# Side-chain swaps in a minibinder against OsmC

Target, osmotically inducible protein OsmC from Crenobacter: MIVATPEPGGWRTRLDNGRDTARADTGPGGEGFSPHELLEAALASCMSMTVRMVAERRGIALADVTVRVWLDRCHPGAPVYDYEVALSGALSAIERRVLLAAAARCPVRRTLDATATFREHDAGPG

Starting minibinder, 90 residues: GRRRSEELSPAERQYNRDVVRFNRNFIRSMGPLARERLRSAAARRRYRRLARRIRAFIRRIVEEGEEADEEELAELLDEMYDLDELLIDF

The predicted pose of the binder on its target:
């Protein structure tokens, strides 16, 4: 669970999961990730971790992975997550294919690709 | 049909060898993980069934001299990803 609370001044928002904190803010010039950048970060981190875990399990000599994600919202109701996965290391063609497919199948991508339901709960007076 | 290995270019033969090595490495690395980390008997049976299919796939390439079948490889890779998903903690 994430709890979001305002910080003093401006639009900075503290995000807290009970273990760690992060900061959200408005777009360019802000002191934190924008809300849409947090969506990009969720996908990018999931792809990166999935690639690294599969490489470890398969004994693939992956030296590094870099994931870039950008959310295109030019068409309302039809967002596009563009992404790029860069792999370095002594990788055969099949190993490269396997790691790219792993990124494409990461759990967060599947979550973002699903139709979501939004349910409001009344927090009550106190 | 699939081509025989002697009908392949040097690059295609190298790809076949890399595919065989990858599939052998999957069995070698995932066998212990399947025994230690797959919690259900059903999941362990899925691994054993996949491992048998992988061994038969390798035999056709190595012992019978066949080109690696792309459709079969894609199916095996899909099942490998399905098992990996059972072992992802995030």
């Amino acid at each position: 669970m994430i709890v979001a609370t305002p910080e003093p001044g401006g639009w900075r928002t503290r995000l807290d999961n009970g273990r760690d904190t992060a900061r959200a803010d408005t777009g360019p010039g802000g002191e934190g990730f924008s809300p849409h950048e947090l969506l990009e970060a969720a996908l990018a981190s999931c792809m990166s971790m999935t690639v690294r875990m599969v490489a470890e399990r398969r004994g693939i000599a992956l030296a590094d992975v870099t994931v870039r994600v950008w959310l295109d919202r030019c068409h309302p109701g039809a967002p596009v997550y563009d992404y790029e996965v860069a792999l370095s290391g002594a990788l055969s063609a099949i190993e490269r294919r396997v790691l790219l497919a792993a990124a494409a199948r990461c759990p967060v991508r599947r979550t973002l690709d699903a139709t979501a339901t939004f349910r409001e709960h009344d927090a009550g007076p106190g | 049909g699939r081509r025989r290995s002697e009908e392949l270019s040097p690059a295609e033969r190298q790809y076949n060898r890399d595919v065989v090595r990858f599939n052998r490495n999957f069995i070698r690395s995932m066998g212990p993980l399947a025994r230690e980390r797959l919690r259900s008997a059903a999941a362990r049976r899925r691994y054993r069934r996949l491992a048998r299919r992988i061994r038969a796939f390798i035999r056709r390439i190595v012992e019978e001299g066949e080109e690696a079948d792309e459709e079969e490889l894609a199916e095996l890779l899909d099942e490998m990803y399905d098992l990996d998903e059972l072992l992802i903690d995030f």

The site on the target is mostly helical. It includes a nonpolar patch at Ile94 and Val98, another around Met49, Met53 and Pro107, and the positive side chains of Arg57, Arg58, Arg97, Arg105 and Arg110. The binder meets it with helix 1, helix 3 and a C-terminal loop.

None of these binders has been made or assayed; all structures and binding effects are predictions. Each variant is built on and compared with the baseline, the best design so far.

## S29W/L77M

S29W in helix 1 and L77M in helix 3 leave predicted binding about the same. Binder Trp29 lies against target Arg57, Arg58 and Gly59 but gives up the serine's hydrogen bond to the Arg57 backbone. Binder Met77 reaches target Ile94, while binder Tyr15 and Val19 lose touch with it. Gains and losses may cancel, and the starting design remains the baseline.

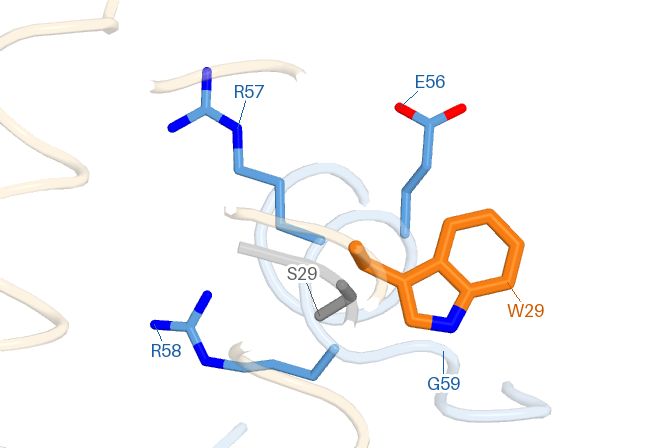
S29W beside target Glu56, Arg57, Arg58 and Gly59, with the old side chain gray, the new one orange and target residues blue. Dashes in these pictures mark polar contacts in a single prediction; the text goes by what most predictions agree on, which may be fewer bonds.

## M80Q/I88V

With M80Q in helix 3 and I88V in the terminal loop, predicted affinity hardly moves. Binder residue 80 only grazes target Arg58 in either form, and the smaller Val88 still covers target Met53 and Pro107. Neither swap is kept.

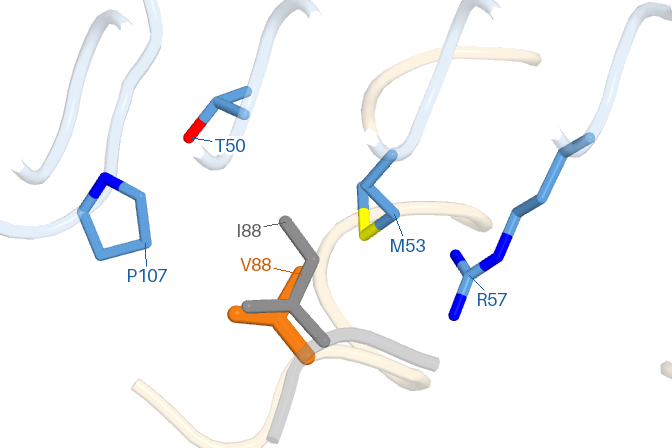
I88V with target Thr50, Met53, Arg57 and Pro107.

## V19E

The helix 1 variant V19E is predicted to bind much more weakly. Both valine and glutamate rest against target Ile94, so the contact survives but its chemistry changes. A carboxylate beside a hydrocarbon side chain probably loses some of its water without finding a polar partner. Val19 stays.

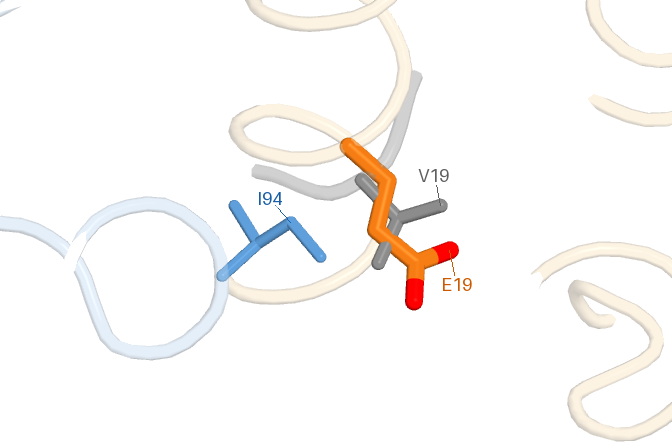
V19E next to target Ile94.

## E70S

E70S, in helix 3, is predicted to impair binding. Binder Glu70 forms a salt bridge with target Arg97, which the short, neutral serine scarcely reaches. Loss of the charge pair is the likely cost, and the baseline keeps its glutamate.

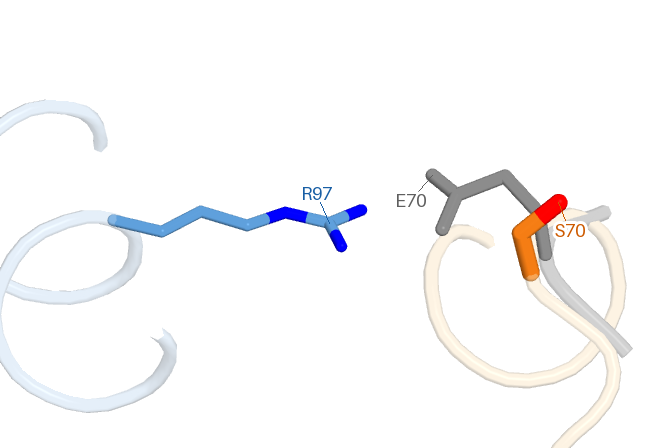
E70S with target Arg97.

## F26W/Y81K

Pairing F26W in helix 1 with Y81K in helix 3 makes predicted affinity fall sharply. Either ring at binder position 26 lies against target Arg58. Binder Tyr81 covers target Val98, Ala101 and Arg105 and hydrogen-bonds to the Val98 backbone; lysine loses Val98 and puts a positive charge near Arg105. Binder Tyr15 and Val19 also lose contacts. The lysine looks the likelier cause, but its effect is not isolated. Both swaps are dropped.

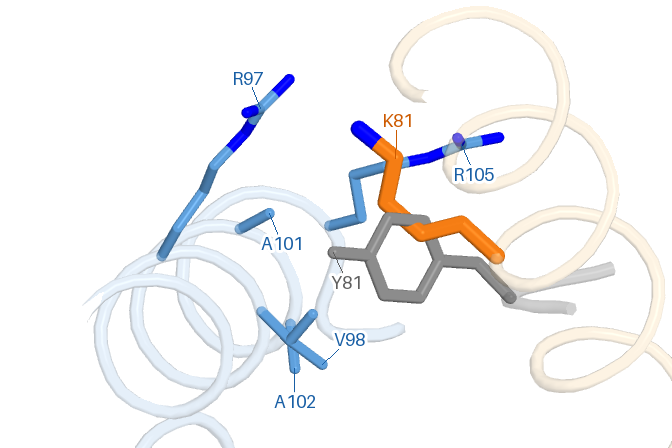
Y81K among target Arg97, Val98, Ala101, Ala102 and Arg105.

## F22D

Predicted binding is essentially unchanged by F22D in helix 1. Binder Phe22 sits against target Arg58, Ile94 and Val98, and aspartate trades that packing for a salt bridge to Arg58. Binder Asn25 gains a hydrogen bond to the target backbone while Tyr81 loses its own. The new polar contacts may make up for the missing ring. The baseline holds.

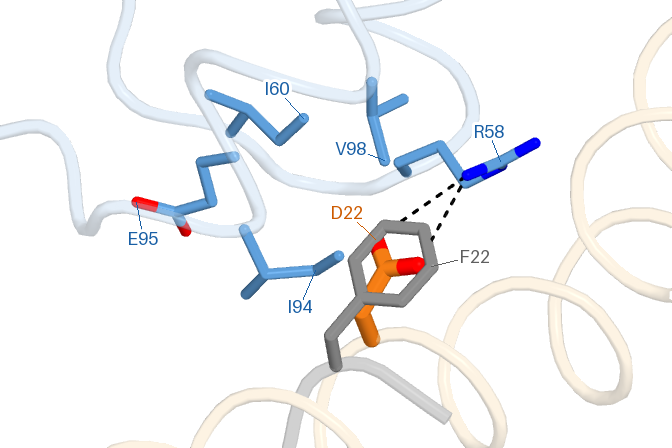
F22D with target Arg58, Ile60, Ile94, Glu95 and Val98.

## D18E

D18E in helix 1 is predicted to destabilize the complex. The charge is the same, and both side chains touch target Ser92, but binder Tyr15 and Val19 come away from target Ile94. The extra methylene may disturb how this part of the helix sits. Asp18 is retained.

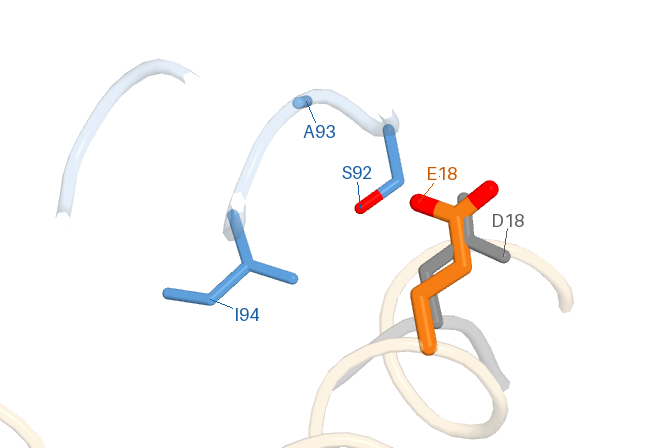
D18E beside target Ser92, Ala93 and Ile94.

## Y15R/I61V

The variant with Y15R in helix 1 and I61V in helix 2 is predicted to bind about as tightly as the baseline. Binder Tyr15 touches target Ala93 and Ile94 and hydrogen-bonds to Arg97, whereas arginine finds no lasting partner. Neither residue at binder position 61 engages the target. Binder Leu73 now meets target Ile94, possibly compensating for the tyrosine. The pair is not carried forward.

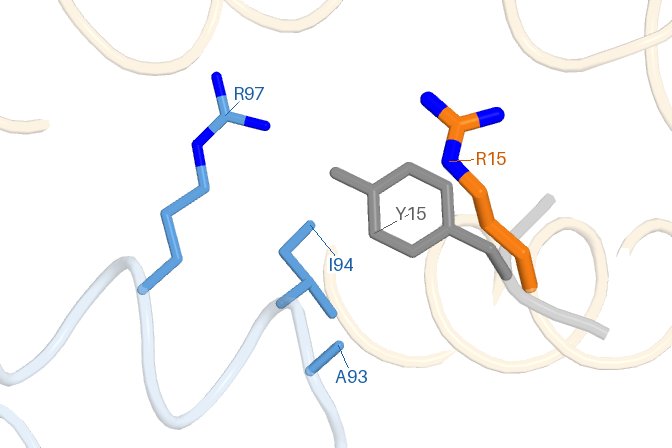
Y15R with target Ala93, Ile94 and Arg97.

## S29Y

With S29Y in helix 1, predicted affinity rises. The serine's hydrogen bond to the target Arg57 backbone gives way to a ring lying across Arg57, Arg58 and Gly59. Arginine has a hydrocarbon stem beneath its charged tip, and covering such surface plausibly outweighs the lost bond. Tryptophan reaches the same residues without a gain, perhaps because of its bulk or the accompanying L77M. S29Y becomes the baseline.

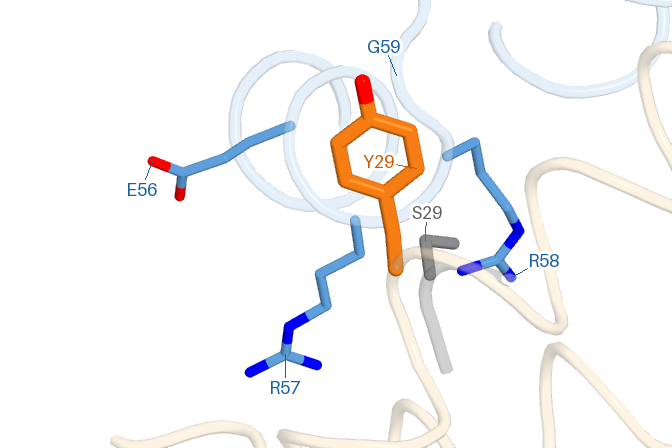
S29Y beside target Glu56, Arg57, Arg58 and Gly59.

## Y29L

Y29L makes little difference to predicted binding. Leucine still covers target Arg57 and Arg58, though not Gly59, and binder Asp78 adds a backbone hydrogen bond with target Arg105. This suggests that packing on the arginines matters more here than an aromatic ring does. Tyr29 stays.

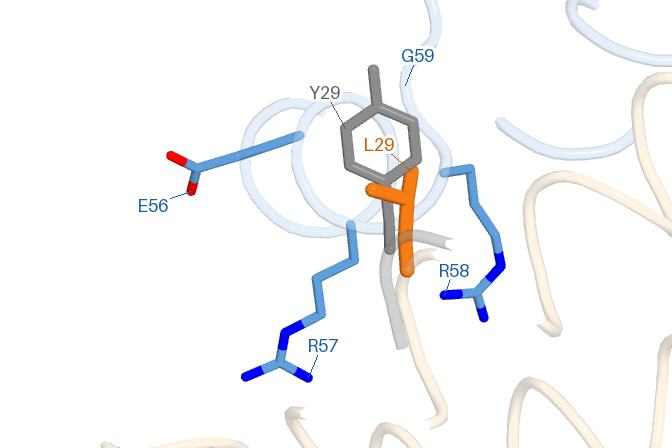
Y29L beside target Glu56, Arg57, Arg58 and Gly59.

## V19F/R21K

Together, the helix 1 swaps V19F and R21K are predicted to impair binding severely. Binder Phe19 touches target Ile94 as valine does, and Lys21 loses the arginine's glancing contact with target Ser92 and Glu95. These small changes do not explain so large a drop, although the ring may fit poorly in the valine's space. Neither swap is kept.

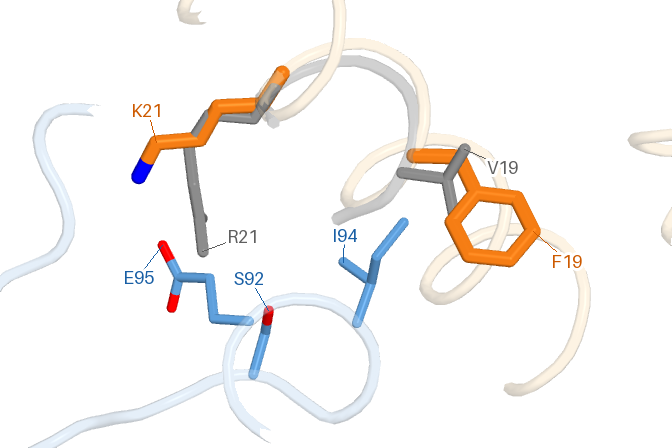
V19F/R21K with target Ser92, Ile94 and Glu95.

## E70D/L73W

For E70D with L73W, both in helix 3, predicted binding is far weaker. The shorter binder Asp70 no longer bridges to target Arg97. Binder Trp73 presses on target Ile94, which leucine only brushes, while binder Tyr15, Asp18 and Leu77 each lose some packing. E70S suggests that the broken salt bridge contributes, and the bulky indole may add to the cost. The baseline is unchanged.

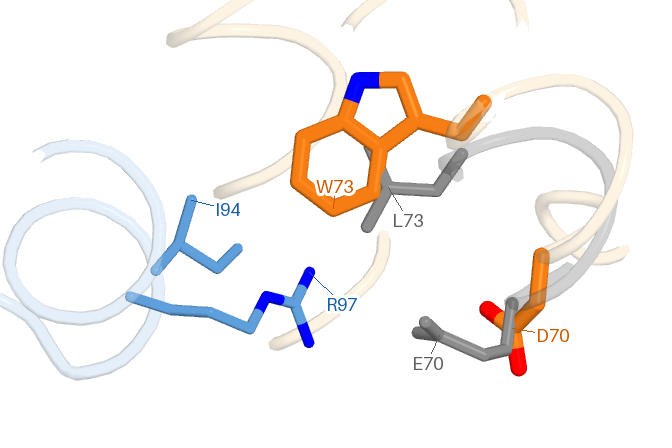
E70D/L73W with target Ile94 and Arg97.

## I88Y

The loop variant I88Y is predicted to bind more weakly. Tyrosine keeps the contact with target Pro107 but leaves Met53 for Thr50 and Arg57, while binder Phe90 picks up target Met53 and Pro107. Since valine appears tolerated here, a compact aliphatic side chain may suit this patch better. Ile88 stays.

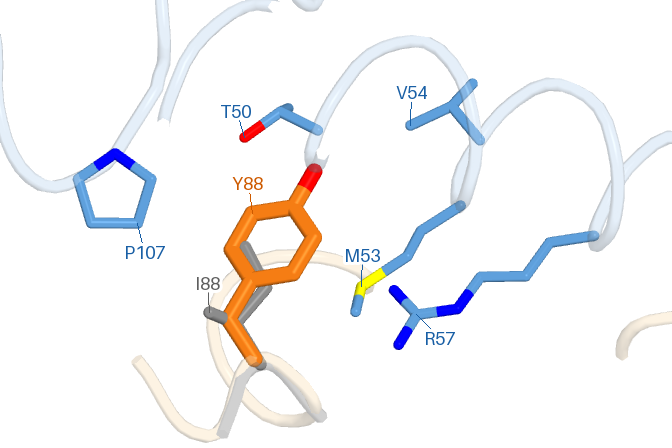
I88Y among target Thr50, Met53, Val54, Arg57 and Pro107.

## D78E/D84E

When D78E and D84E lengthen two acids in helix 3, predicted affinity falls. Their salt bridges to target Arg105 and Arg58, respectively, persist, and binder Glu84 also touches target Val54. Packing shifts elsewhere: despite some gains, binder Val19, Leu77 and Ile88 lose target Ile94, Val98 and Met53, respectively. The longer side chains may alter the fit even with charge conserved. The variant is set aside.

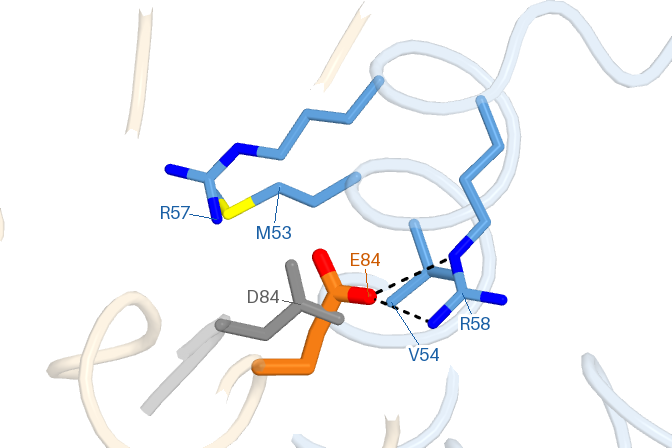
D84E with target Met53, Val54, Arg57 and Arg58.

## F22Y/D78E

F22Y in helix 1 with D78E in helix 3 is predicted to stabilize the complex. Binder Tyr22 keeps the ring's packing on target Arg58, Ile94 and Val98 and adds a hydrogen bond to Arg58, which binder Asn25 and Met30 now also engage. Binder Glu78 preserves the salt bridge to target Arg105, though Glu85 loses its bridge to target Arg110. The fuller grip on Arg58 is a plausible cause, but neither swap is tried alone. Both enter the baseline.

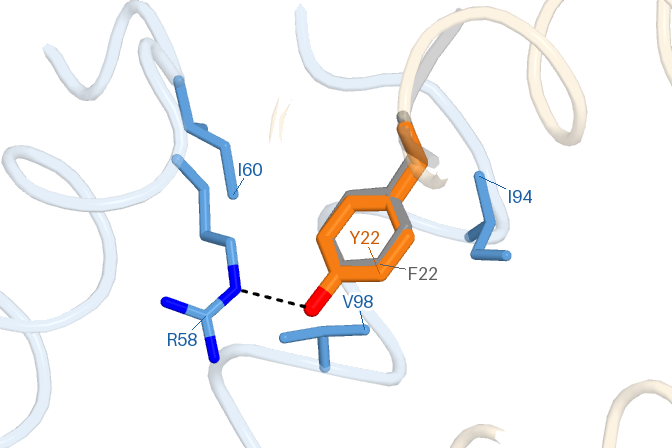
F22Y with target Arg58, Ile60, Ile94 and Val98.

## M30F/L77I

Carrying M30F in helix 1 and L77I in helix 3, the variant is predicted to bind more tightly. Binder Phe30 rests on target Arg57, where methionine touches both Arg57 and Arg58. Binder residue 77 shifts from target Ile94 and Arg97 to Val98. Binder Tyr15 regains its hydrogen bond to target Arg97, and Tyr81 its bond to the target Val98 backbone. Better seating of the helices may explain the gain, which cannot be assigned to either swap. This is the new baseline.

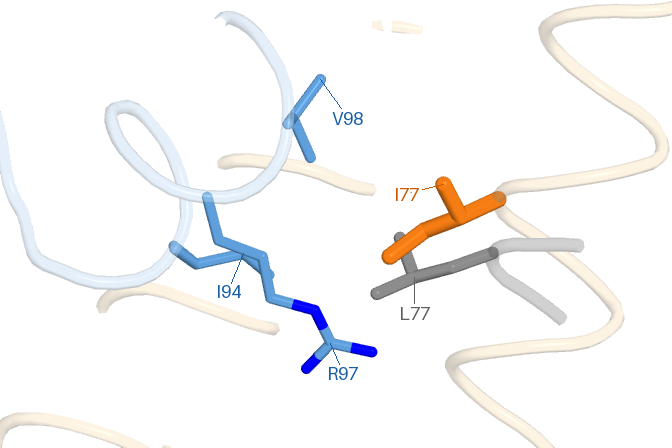
L77I beside target Ile94, Arg97 and Val98.

## F26L/F30I

F26L and F30I, a turn apart in helix 1, are predicted to destabilize the complex greatly. Binder Leu26 still meets target Arg58, but Ile30 only skims Arg57 and Arg58. Binder Asn25 loses its hydrogen bond, and Phe90 its contact with target Pro107. Broad rings may cover these arginines better than branched side chains do. Both phenylalanines stay.

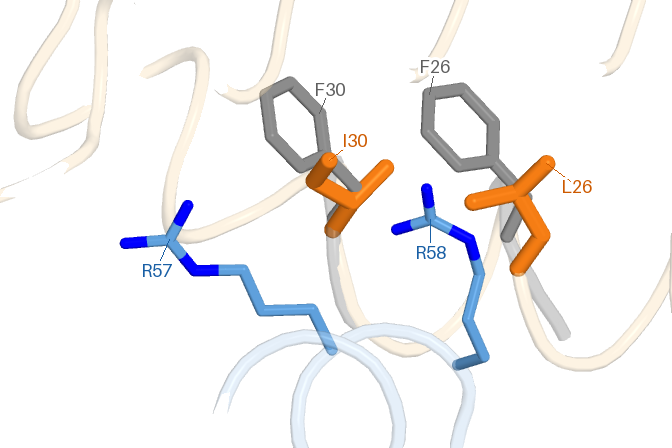
F26L/F30I with target Arg57 and Arg58.

## D18E/F90T

Predicted binding is weaker with D18E in helix 1 and F90T at the C terminus. Binder Phe90 spans target Cys46, Met49, Thr50, Met53 and Pro107, and the small, polar threonine holds none of them. Binder Glu18 still touches target Ser92. Uncovering the nonpolar patch probably hurts, but D18E alone is also unfavorable, so the share due to F90T is uncertain. Neither is kept.

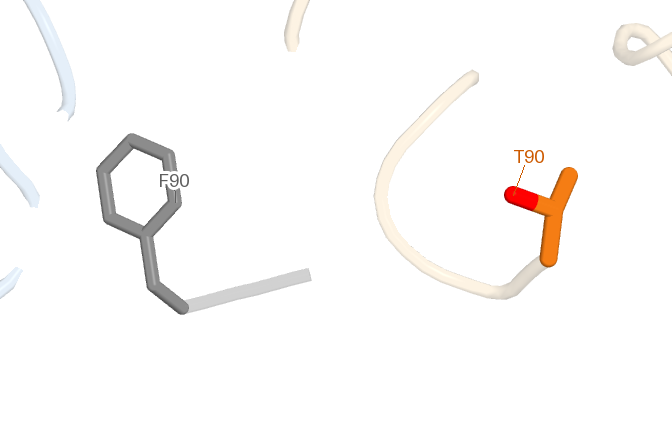
F90T with the old binder laid onto the new pose, and no target residue near enough to draw.

## D18V/D84N

With D18V in helix 1 and D84N in helix 3, predicted affinity falls steeply. The variant cannot be placed reliably on the target, so its contacts are unknown. In the baseline, binder Asp18 touches target Ser92, and Asp84 forms salt bridges with target Arg57 and Arg58. Neutral asparagine cannot supply that charge, a plausible cause, although Val18 may contribute. The baseline stands.

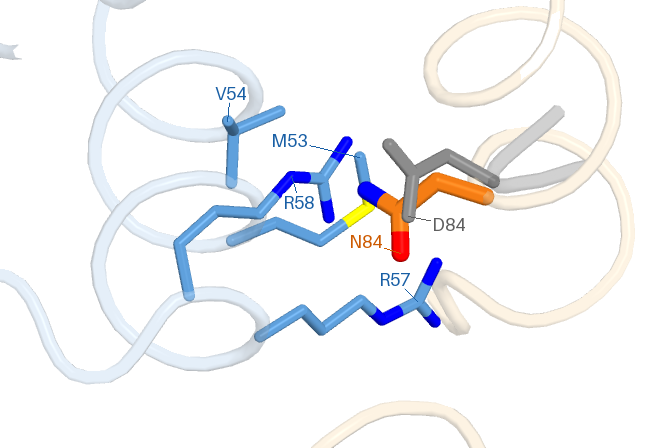
D84N with target Met53, Val54, Arg57 and Arg58, the variant laid onto the earlier design's pose.

## F22Y/S29Y/M30F/L77I/D78E

The best design overall carries these five swaps. It is predicted to bind much more tightly than the start, and its interface is modelled with confidence.

Final sequence: GRRRSEELSPAERQYNRDVVRYNRNFIRYFGPLARERLRSAAARRRYRRLARRIRAFIRRIVEEGEEADEEELAELIEEMYDLDELLIDF

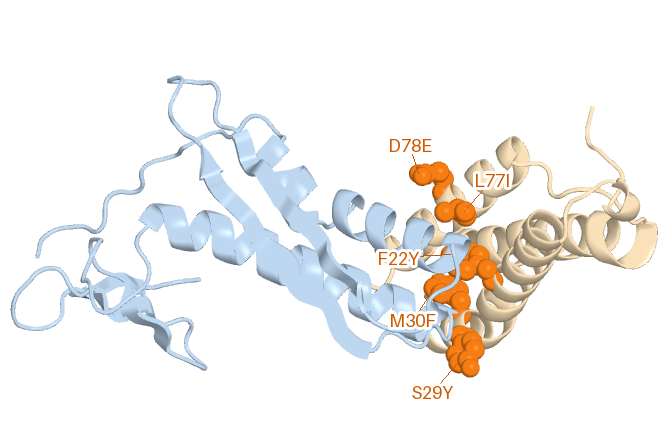
The whole final complex, with the target pale blue, the binder pale orange and side chains that differ from the start as orange spheres.

The predictions favor a binder that both covers the target's arginines and pairs with their charges. Around target Arg57 and Arg58, the cover comes from binder Tyr22, Phe26, Tyr29 and Phe30. A ring is not required everywhere: leucine does about as well as tyrosine at position 29, and aspartate about as well as phenylalanine at 22. For charge pairing, binder Glu70 meets target Arg97, binder Asp84 meets target Arg57 and Arg58, and binder Glu78, Asp82 and Glu85 surround target Arg105, with Glu85 also reaching target Arg110.

On the nonpolar patches, the favored arrangement puts binder Val19 on target Ile94, binder Ile77 and Tyr81 on target Val98, and binder Ile88 and Phe90 around target Met53 and Pro107.

Single swaps in the binder argue against an acid at 19, a longer acid at 18, a short neutral residue at 70 and tyrosine at 88. Paired swaps add less certain warnings against lysine at 81, large rings at 19 or 73, removing the rings at 26, 30 or 90, and lengthening or neutralizing Asp84. Overall, the predictions favor acids of the proper reach, broad side chains over the arginine stems and closely fitting nonpolar residues on the patches between them.